# Changes to a nanobody against an EthD domain-containing protein

The target was an EthD domain-containing protein from Pseudonocardiaceae.

Target sequence: MIKYIALYRRPSDPDFDARYLASHLPLVAKTPGLVRTELGRVTRTYLPGFLGDAEPHLIAEMYFESHESMRAALRTPEWKAAGENLAEIGGIELVAMFAAEILDYSAPDADR

Starting nanobody, numbered sequentially along the chain: EVQLVESGGGLVQAGGSLRLSCVASGISISRSVLAWYRQPPGNERDWVATIVGDETYYADSVKGRFTVSRDNAKNTLYLQMNSLEPEDTATYYCWDLNRNIWGQGTLVTVSS

The predicted pose of the binder on its target:
């Protein structure tokens, strides 16, 4: 299981979260191969300074079954449309994006 | 299996009120990002309101008239609609972002 992670700095526009929830996330949800999405609001920074003066604000985690599934999904028109919308709402200037493998994830064939 | 089921729609006169319910089964909604959307006859789905934790967000067209809330013990999302106008006539849907699940909708008709 792979996570595509978007970490957002605090926006200067107080309406950013509303636009993100209303227009961006529904477009992301149309992406073929997306298993689920998780959204977290940052409530506290314990060791500040990693982001310089910026404060972390919001984390979106998009789950895919594999790196190959994720790469295929990122080439879809649906994902491209979500990316264009993110630019329209001002999210590109706020975001760092990266993928991570879940190290303690049991594969579908693994016993539990 | 996971389902969202809306109820509480119906015919109401302008200026009236309705409360919509969205009952989830197969999941706990306590950690979900939940939203209401509406589809007016012959139009696209429009965003109405979103609840994230204790925070709520509203479309400009419904601010001050509609209130979204959640009862985690009943696993139910609510939309309280006050001061209804004919323009509020639509099929209302609930949406779970985390699992990308939509309900089947409930029709609200506001007569003049």
């Amino acid at each position: 299981m792979i996570k595509y992670i978007a970490l957002y700095r605090r926006p200067s526009d107080p309406d950013f979260d509303a636009r993100y929830l209303a227009s961006h996330l529904p477009l992301v949800a149309k992406t073929p191969g997306l298993v689920r999405t998780e959204l977290g609001r940052v409530t506290r920074t314990y060791l500040p300074g990693f982001l310089g003066d910026a404060e972390p604000h919001l984390i979106a985690e998009m789950y895919f079954e594999s790196h190959e599934s994720m790469r295929a999904a990122l080439r879809t028109p649906e994902w491209k449309a979500a990316g264009e919308n993110l630019a329209e709402i001002g999210g590109i200037e706020l975001v760092a994006m990266f993928a991570a493998e879940i190290l303690d994830y049991s594969a579908p064939d693994a016993d539990r | 299996e996971v389902q969202l089921v809306e109820s509480g729609g119906g015919l109401v006169q302008a200026g009236g009120s309705l409360r919509l319910s969205c009952v989830a089964s197969g999941i706990s909604i306590s950690r979900s990002v939940l939203a209401w959307y509406r589809q007016p006859p012959g139009n696209e789905r429009d965003w109405v309101a979103t609840i994230v934790g204790d925070e709520t967000y509203y479309a400009d067209s419904v601010k001050g008239r509609f209130t979204v809330s959640r009862d985690n013990a009943k696993n139910t999302l609510y939309l309280q609609m006050n001061s209804l106008e004919p323009e509020d006539t639509a099929t209302y849907y609930c949406w779970d972002l985390n699992r990308n699940i939509w309900g089947q909708g409930t029709l609200v008709t506001v007569s003049s």

All structures and outcomes below are computed predictions, with no experimental check.

## V to F at position 52 and D to Y at position 54

Relative to the starting design, these CDR2 changes made the predicted interaction much stronger. V52 had only grazed target L21, whereas F52 packed against target strand residues L39, G40, R41 and L58. D54 had no stable contact, and Y54 only brushed target R41. The contacts pointed to F52, although the changes were not tested separately. This candidate became the template, the best design so far and the basis for further changes.

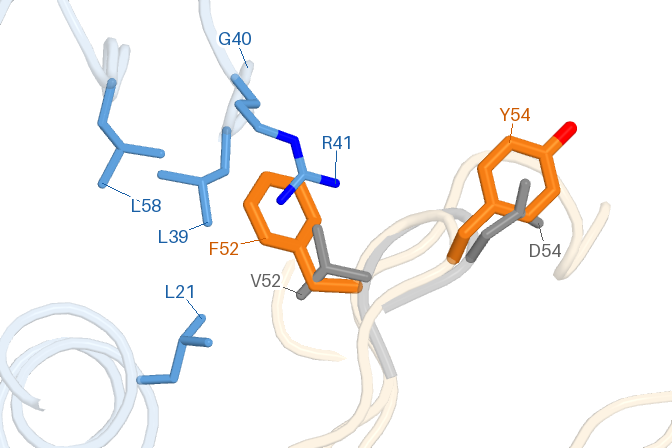
V to F at position 52 and D to Y at position 54, with old side chains gray, new ones orange, and target L21, L39, G40, R41 and L58 blue. Each close-up shows one of several predicted models, with close polar atoms joined by dashes; the text goes by what most predictions agree on, which may be fewer bonds.

## N to L at position 100

With this CDR3 change, the binder was predicted to grip the target far less well. N100 had packed against target A29 and hydrogen-bonded to its backbone. L100 reached target A29, L34 and R36, but its nonpolar side chain could not form that bond, which the added packing apparently did not replace. The template was kept.

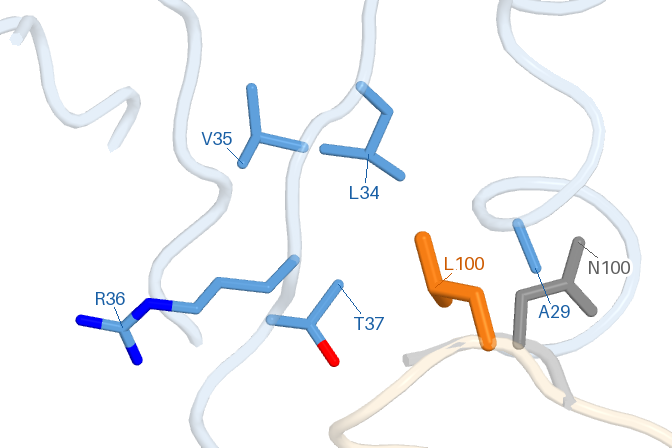
N to L at position 100, near target A29, L34 and R36.

## N to Q at position 98

Once this CDR3 change was made, the modelled interaction was severely undermined. N98 had bonded to the backbone of target T37 through both its own backbone and its side chain. The candidate had no reliable pose, so its contacts were unknown, but the extra methylene may have carried the amide past its partner. The change was dropped.

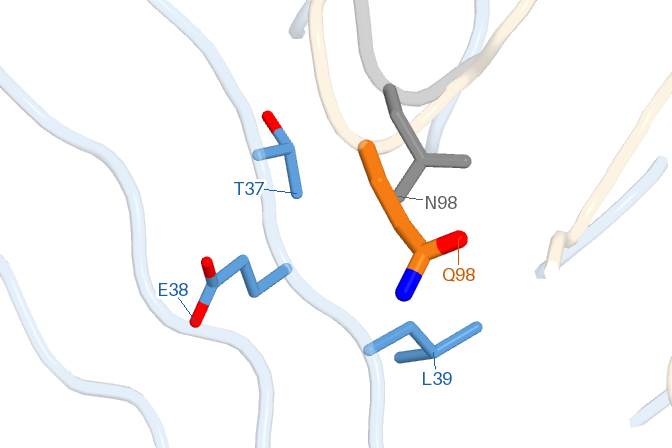
N to Q at position 98, near target T37, E38 and L39.

## F to Y at position 52 and E to Y at position 55

The outcome of these CDR2 changes was a large loss of predicted binding. In the template, F52 lay on the target's strands and E55 formed a salt bridge with target R41. This candidate could not be placed with confidence. It had added a hydroxyl at a largely nonpolar contact and removed a complementary charge, and either could have contributed. Neither change was kept.

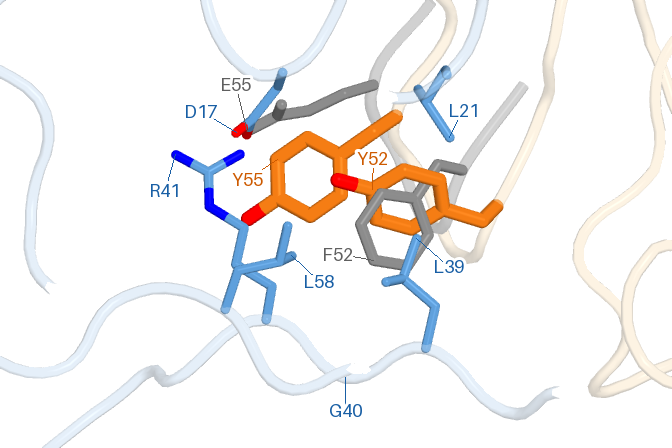
F to Y at position 52 and E to Y at position 55, near target L39, R41 and L58.

## W to I at position 95

Relative to the template, this CDR3 change weakened the predicted interaction. W95 had rested on target helix residues P26 and A29, whereas I95 made no lasting contact, probably because it was too short. Binder V33 and L97 picked up contacts with the helix, but framework Y37 lost its hydrogen bond to the backbone of target A22. W95 was retained.

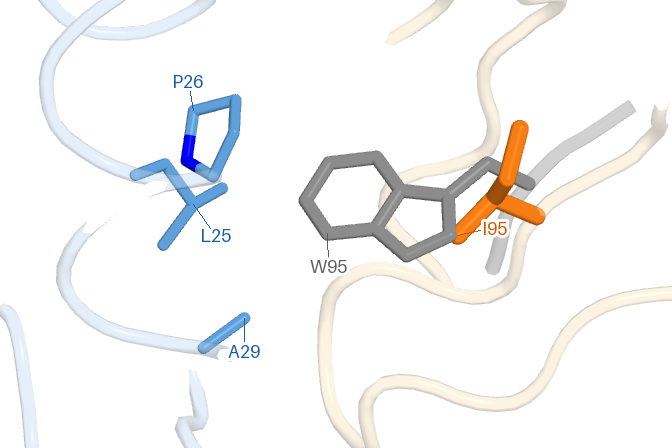
W to I at position 95, near target L25, P26 and A29.

## Y to F at position 54 and L to I at position 97

With these changes in CDR2 and CDR3, the modelled binder gripped the target less well. F54 lost the marginal contact of Y54 with target R41. L97 had packed against target L25 and T37, while the beta-branched I97 reached only L25. The loss could not be assigned to either change, and the template stood.

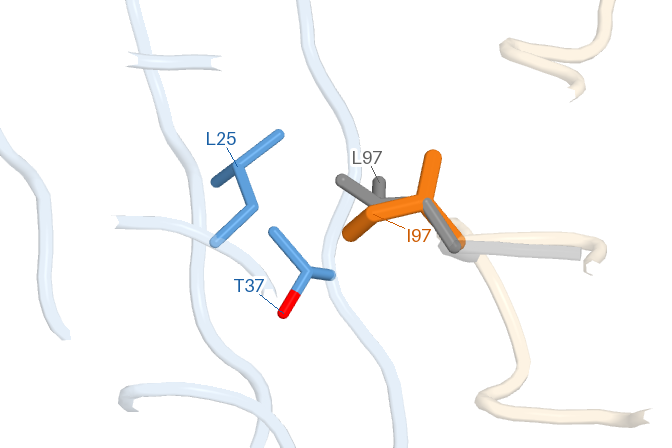
L to I at position 97, near target L25 and T37.

## G to Q at position 53 and N to K at position 98

Once these changes were made, the predicted interaction was weakened. In CDR2, Q53 only skimmed target R41, as G53 had. K98 kept the backbone pairing with target T37, packed against target R36 and E38, and formed a salt bridge with E38. However, it lost the side-chain bond to T37 and brought a positive charge close to R36. Those costs may have outweighed the salt bridge, though losing the flexible glycine could also have mattered. Both changes were discarded.

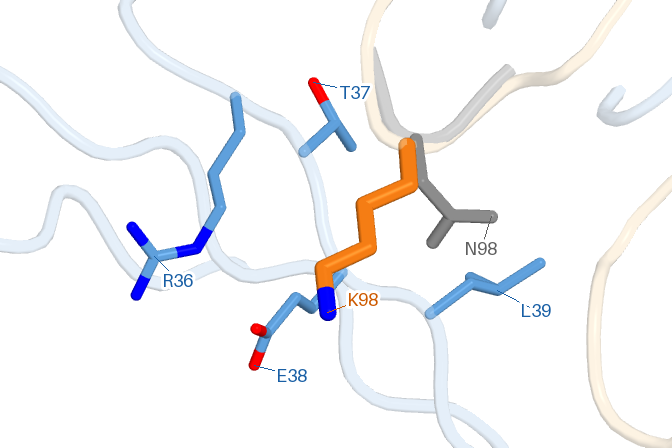
N to K at position 98, near target R36, T37 and E38.

## L to S at position 97

The outcome of this change was a gain in predicted binding. L97 had packed against target L25 and T37, and S97 made only glancing contact with them, so the contacts did not explain the gain. A small, polar side chain may have let CDR3 settle more easily beside the target strand. This candidate became the template.

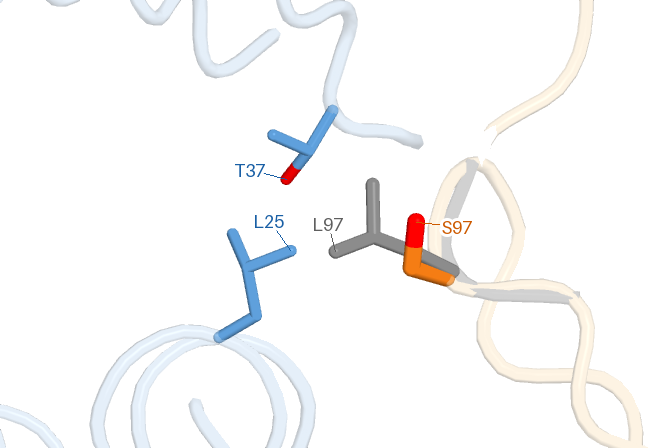
L to S at position 97, near target L25 and T37.

## F to Y at position 52

Relative to the template, this change alone made the computed interaction weaker. F52 had packed against target L21, L39, G40, R41 and L58. Y52 gained a hydrogen bond to the R41 backbone but packed only on L39 and R41, and binder Y57 lost its own bond to R41. Accommodating the hydroxyl probably drew the ring away from the nonpolar surface. F52 was retained.

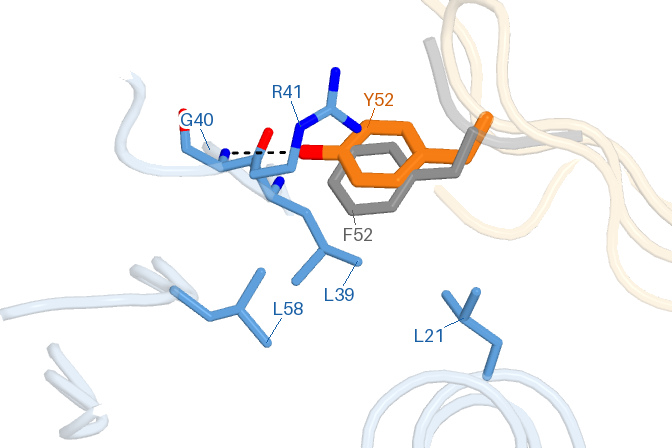
F to Y at position 52, near target L21, L39, G40, R41 and L58.

## F to R at position 52

With this change, the binder was expected to grip the target far worse, and no dependable pose emerged. Arginine would have put a positive charge where the phenyl ring had lain, among the target's leucines and beside its R41, which plausibly explained the loss. The template was unchanged.

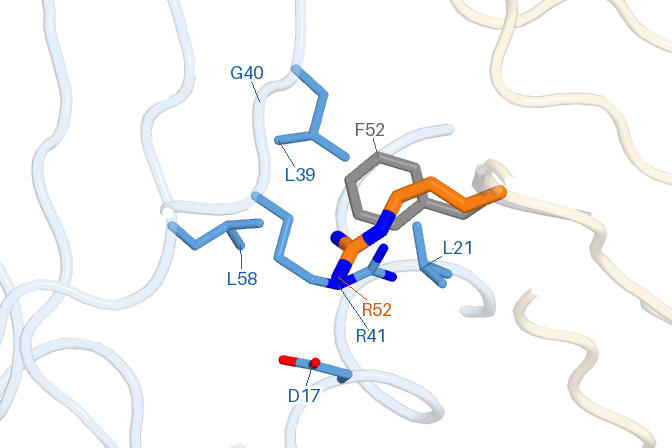
F to R at position 52, laid onto the earlier design's pose, near target L21, L39, R41 and L58.

## F to I at position 52

Once this change was made, the modelled interaction was diminished. Of the target residues covered by F52, I52 reached only L39, and binder E55 no longer packed against target R41. Hydrophobicity alone therefore seemed insufficient without the reach and flat face of the ring. The change was not adopted.

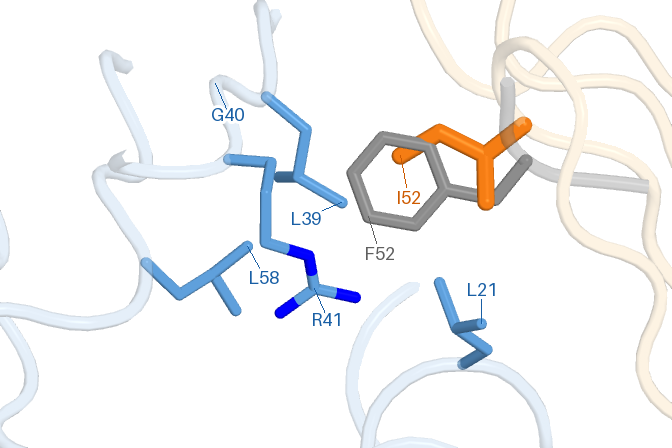
F to I at position 52, near target L21, L39, G40, R41 and L58.

## S to Q at position 97 and N to L at position 100

The outcome of this pair was a large drop in predicted binding. Unlike S97, Q97 packed against target L25 and made a backbone hydrogen bond to target T37. L100 again traded the bond to target A29 for wider packing, and binder W95 lost contact with target L25 and P26. Leucine at position 100 had been very costly alone and might account for the result, leaving the effect of Q97 unresolved. The template was kept.

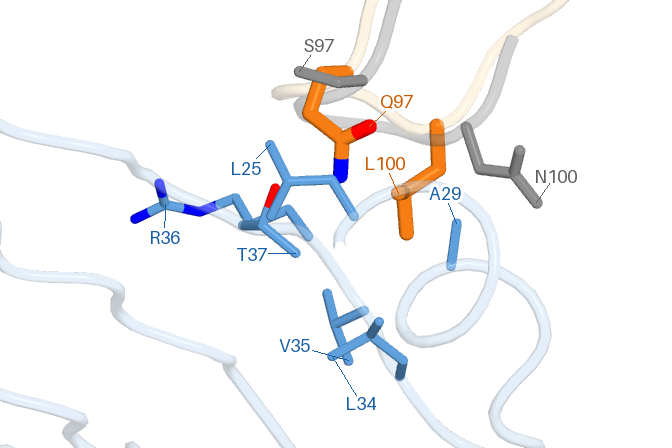
S to Q at position 97 and N to L at position 100, near target L25, A29, L34, R36 and T37.

## N to S at position 98

Relative to the template, this change left the predicted interaction about the same. S98 reproduced both hydrogen bonds from N98 to the backbone of target T37, although binder Y57 lost its bond to target R41 and binder W95 its contact with target A29. Together with the glutamine and lysine candidates, this suggested that the position needed a short, polar side chain. N98 stayed in the template.

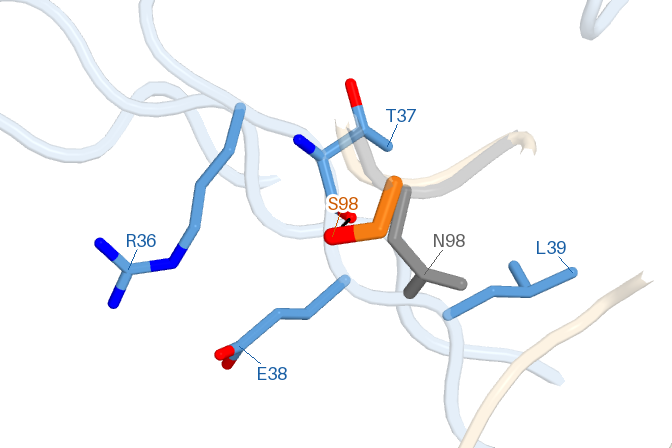
N to S at position 98, near target R36, T37 and E38.

## N to I at position 100

With this change, the binder's predicted grip on the target was poorer. I100 packed against target A29 and L34, and binder S97 gained a backbone bond to target T37, but the hydrogen bond from N100 to A29 was gone. As with leucine, nonpolar contact appeared to be a poor substitute for that bond. N100 was retained.

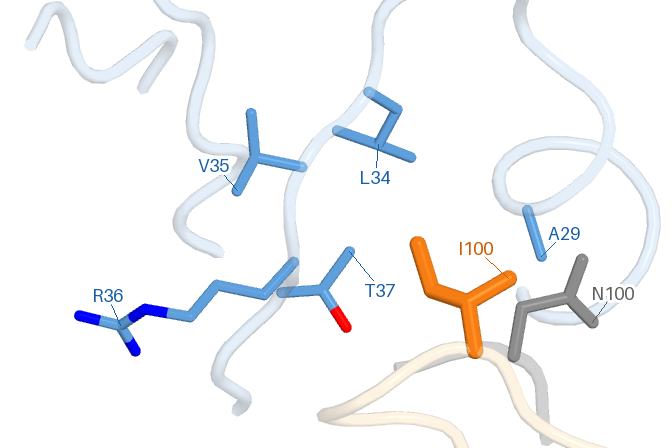
N to I at position 100, near target A29 and L34.

## R to Y at position 99

Once this CDR3 change was made, the predicted interaction was strengthened. R99 had packed against target R36, placing like charges together. Y99 kept the packing with a neutral ring, which probably relieved the repulsion. Binder S97 also gained a backbone bond to target T37, while F52 lost contact with target L21 and E55 stopped packing on target R41. This candidate became the template.

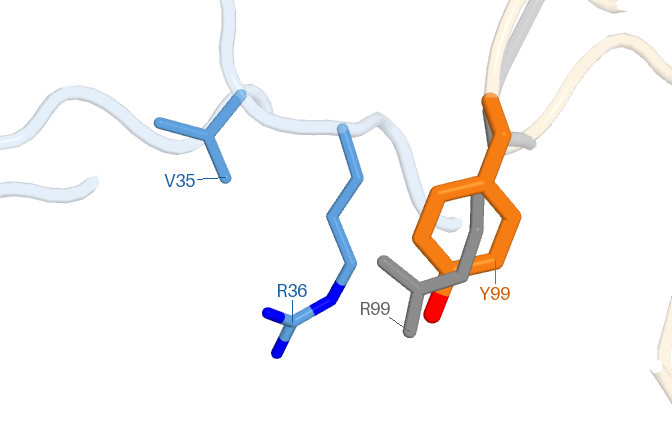
R to Y at position 99, near target V35 and R36.

## F to E at position 52

The outcome of this change was a steep loss of predicted binding, with no trustworthy pose. Glutamate might have paired with target R41, but it removed the ring that covered target L39, G40 and L58. As with arginine, a charge seemed ill-suited to this largely nonpolar patch. F52 was retained.

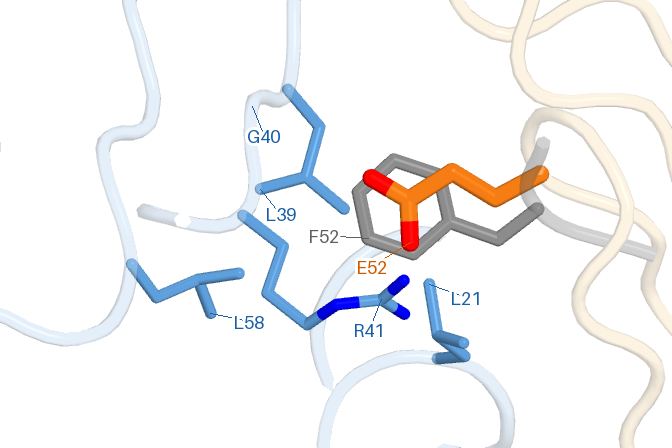
F to E at position 52, near target L39, G40, R41 and L58.

## Final design and the target's preferences

The best design carried F52, Y54, S97 and Y99. It was predicted to bind far better than the starting nanobody, with a confidently modelled interface.

Final sequence: EVQLVESGGGLVQAGGSLRLSCVASGISISRSVLAWYRQPPGNERDWVATIFGYETYYADSVKGRFTVSRDNAKNTLYLQMNSLEPEDTATYYCWDSNYNIWGQGTLVTVSS

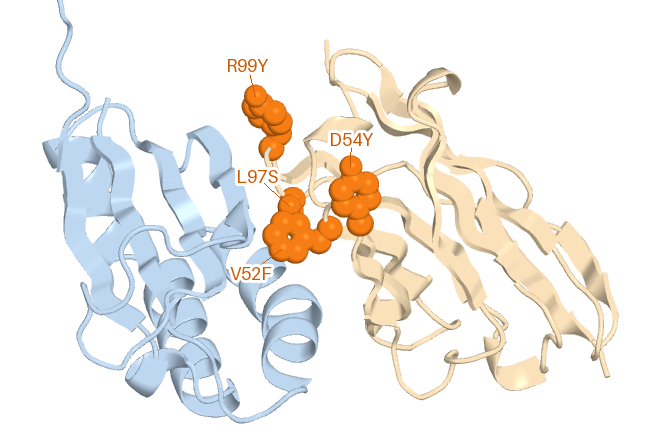
The final complex, with the target pale blue, the binder pale orange and the side chains that differ from the start as orange spheres.

On the target's strands, the predictions favored phenylalanine at binder position 52, covering L39, G40, R41 and L58. Tyrosine and isoleucine fared worse there, and charged residues far worse. Beside target T37, they favored serine over leucine at position 97 and a short hydrogen-bonding residue, asparagine or serine, at position 98. Against target R36, they preferred a neutral aromatic residue to arginine at position 99. The salt bridge from E55 to target R41 persisted, though its value was never isolated.

On the target's helical surface, the predictions favored a large aromatic side chain at position 95, over L25 and P26, and asparagine at position 100, bonded to the A29 backbone. Binder Y37, W47, T50 and Y57 contacted the target from D17 to A22, and V33 met target L39, but none of these was varied. Overall, the predictions argued against placing positive charge near target R36, lengthening the side chain at position 98, and exchanging hydrogen bonds to the target's backbone for extra hydrophobic contact.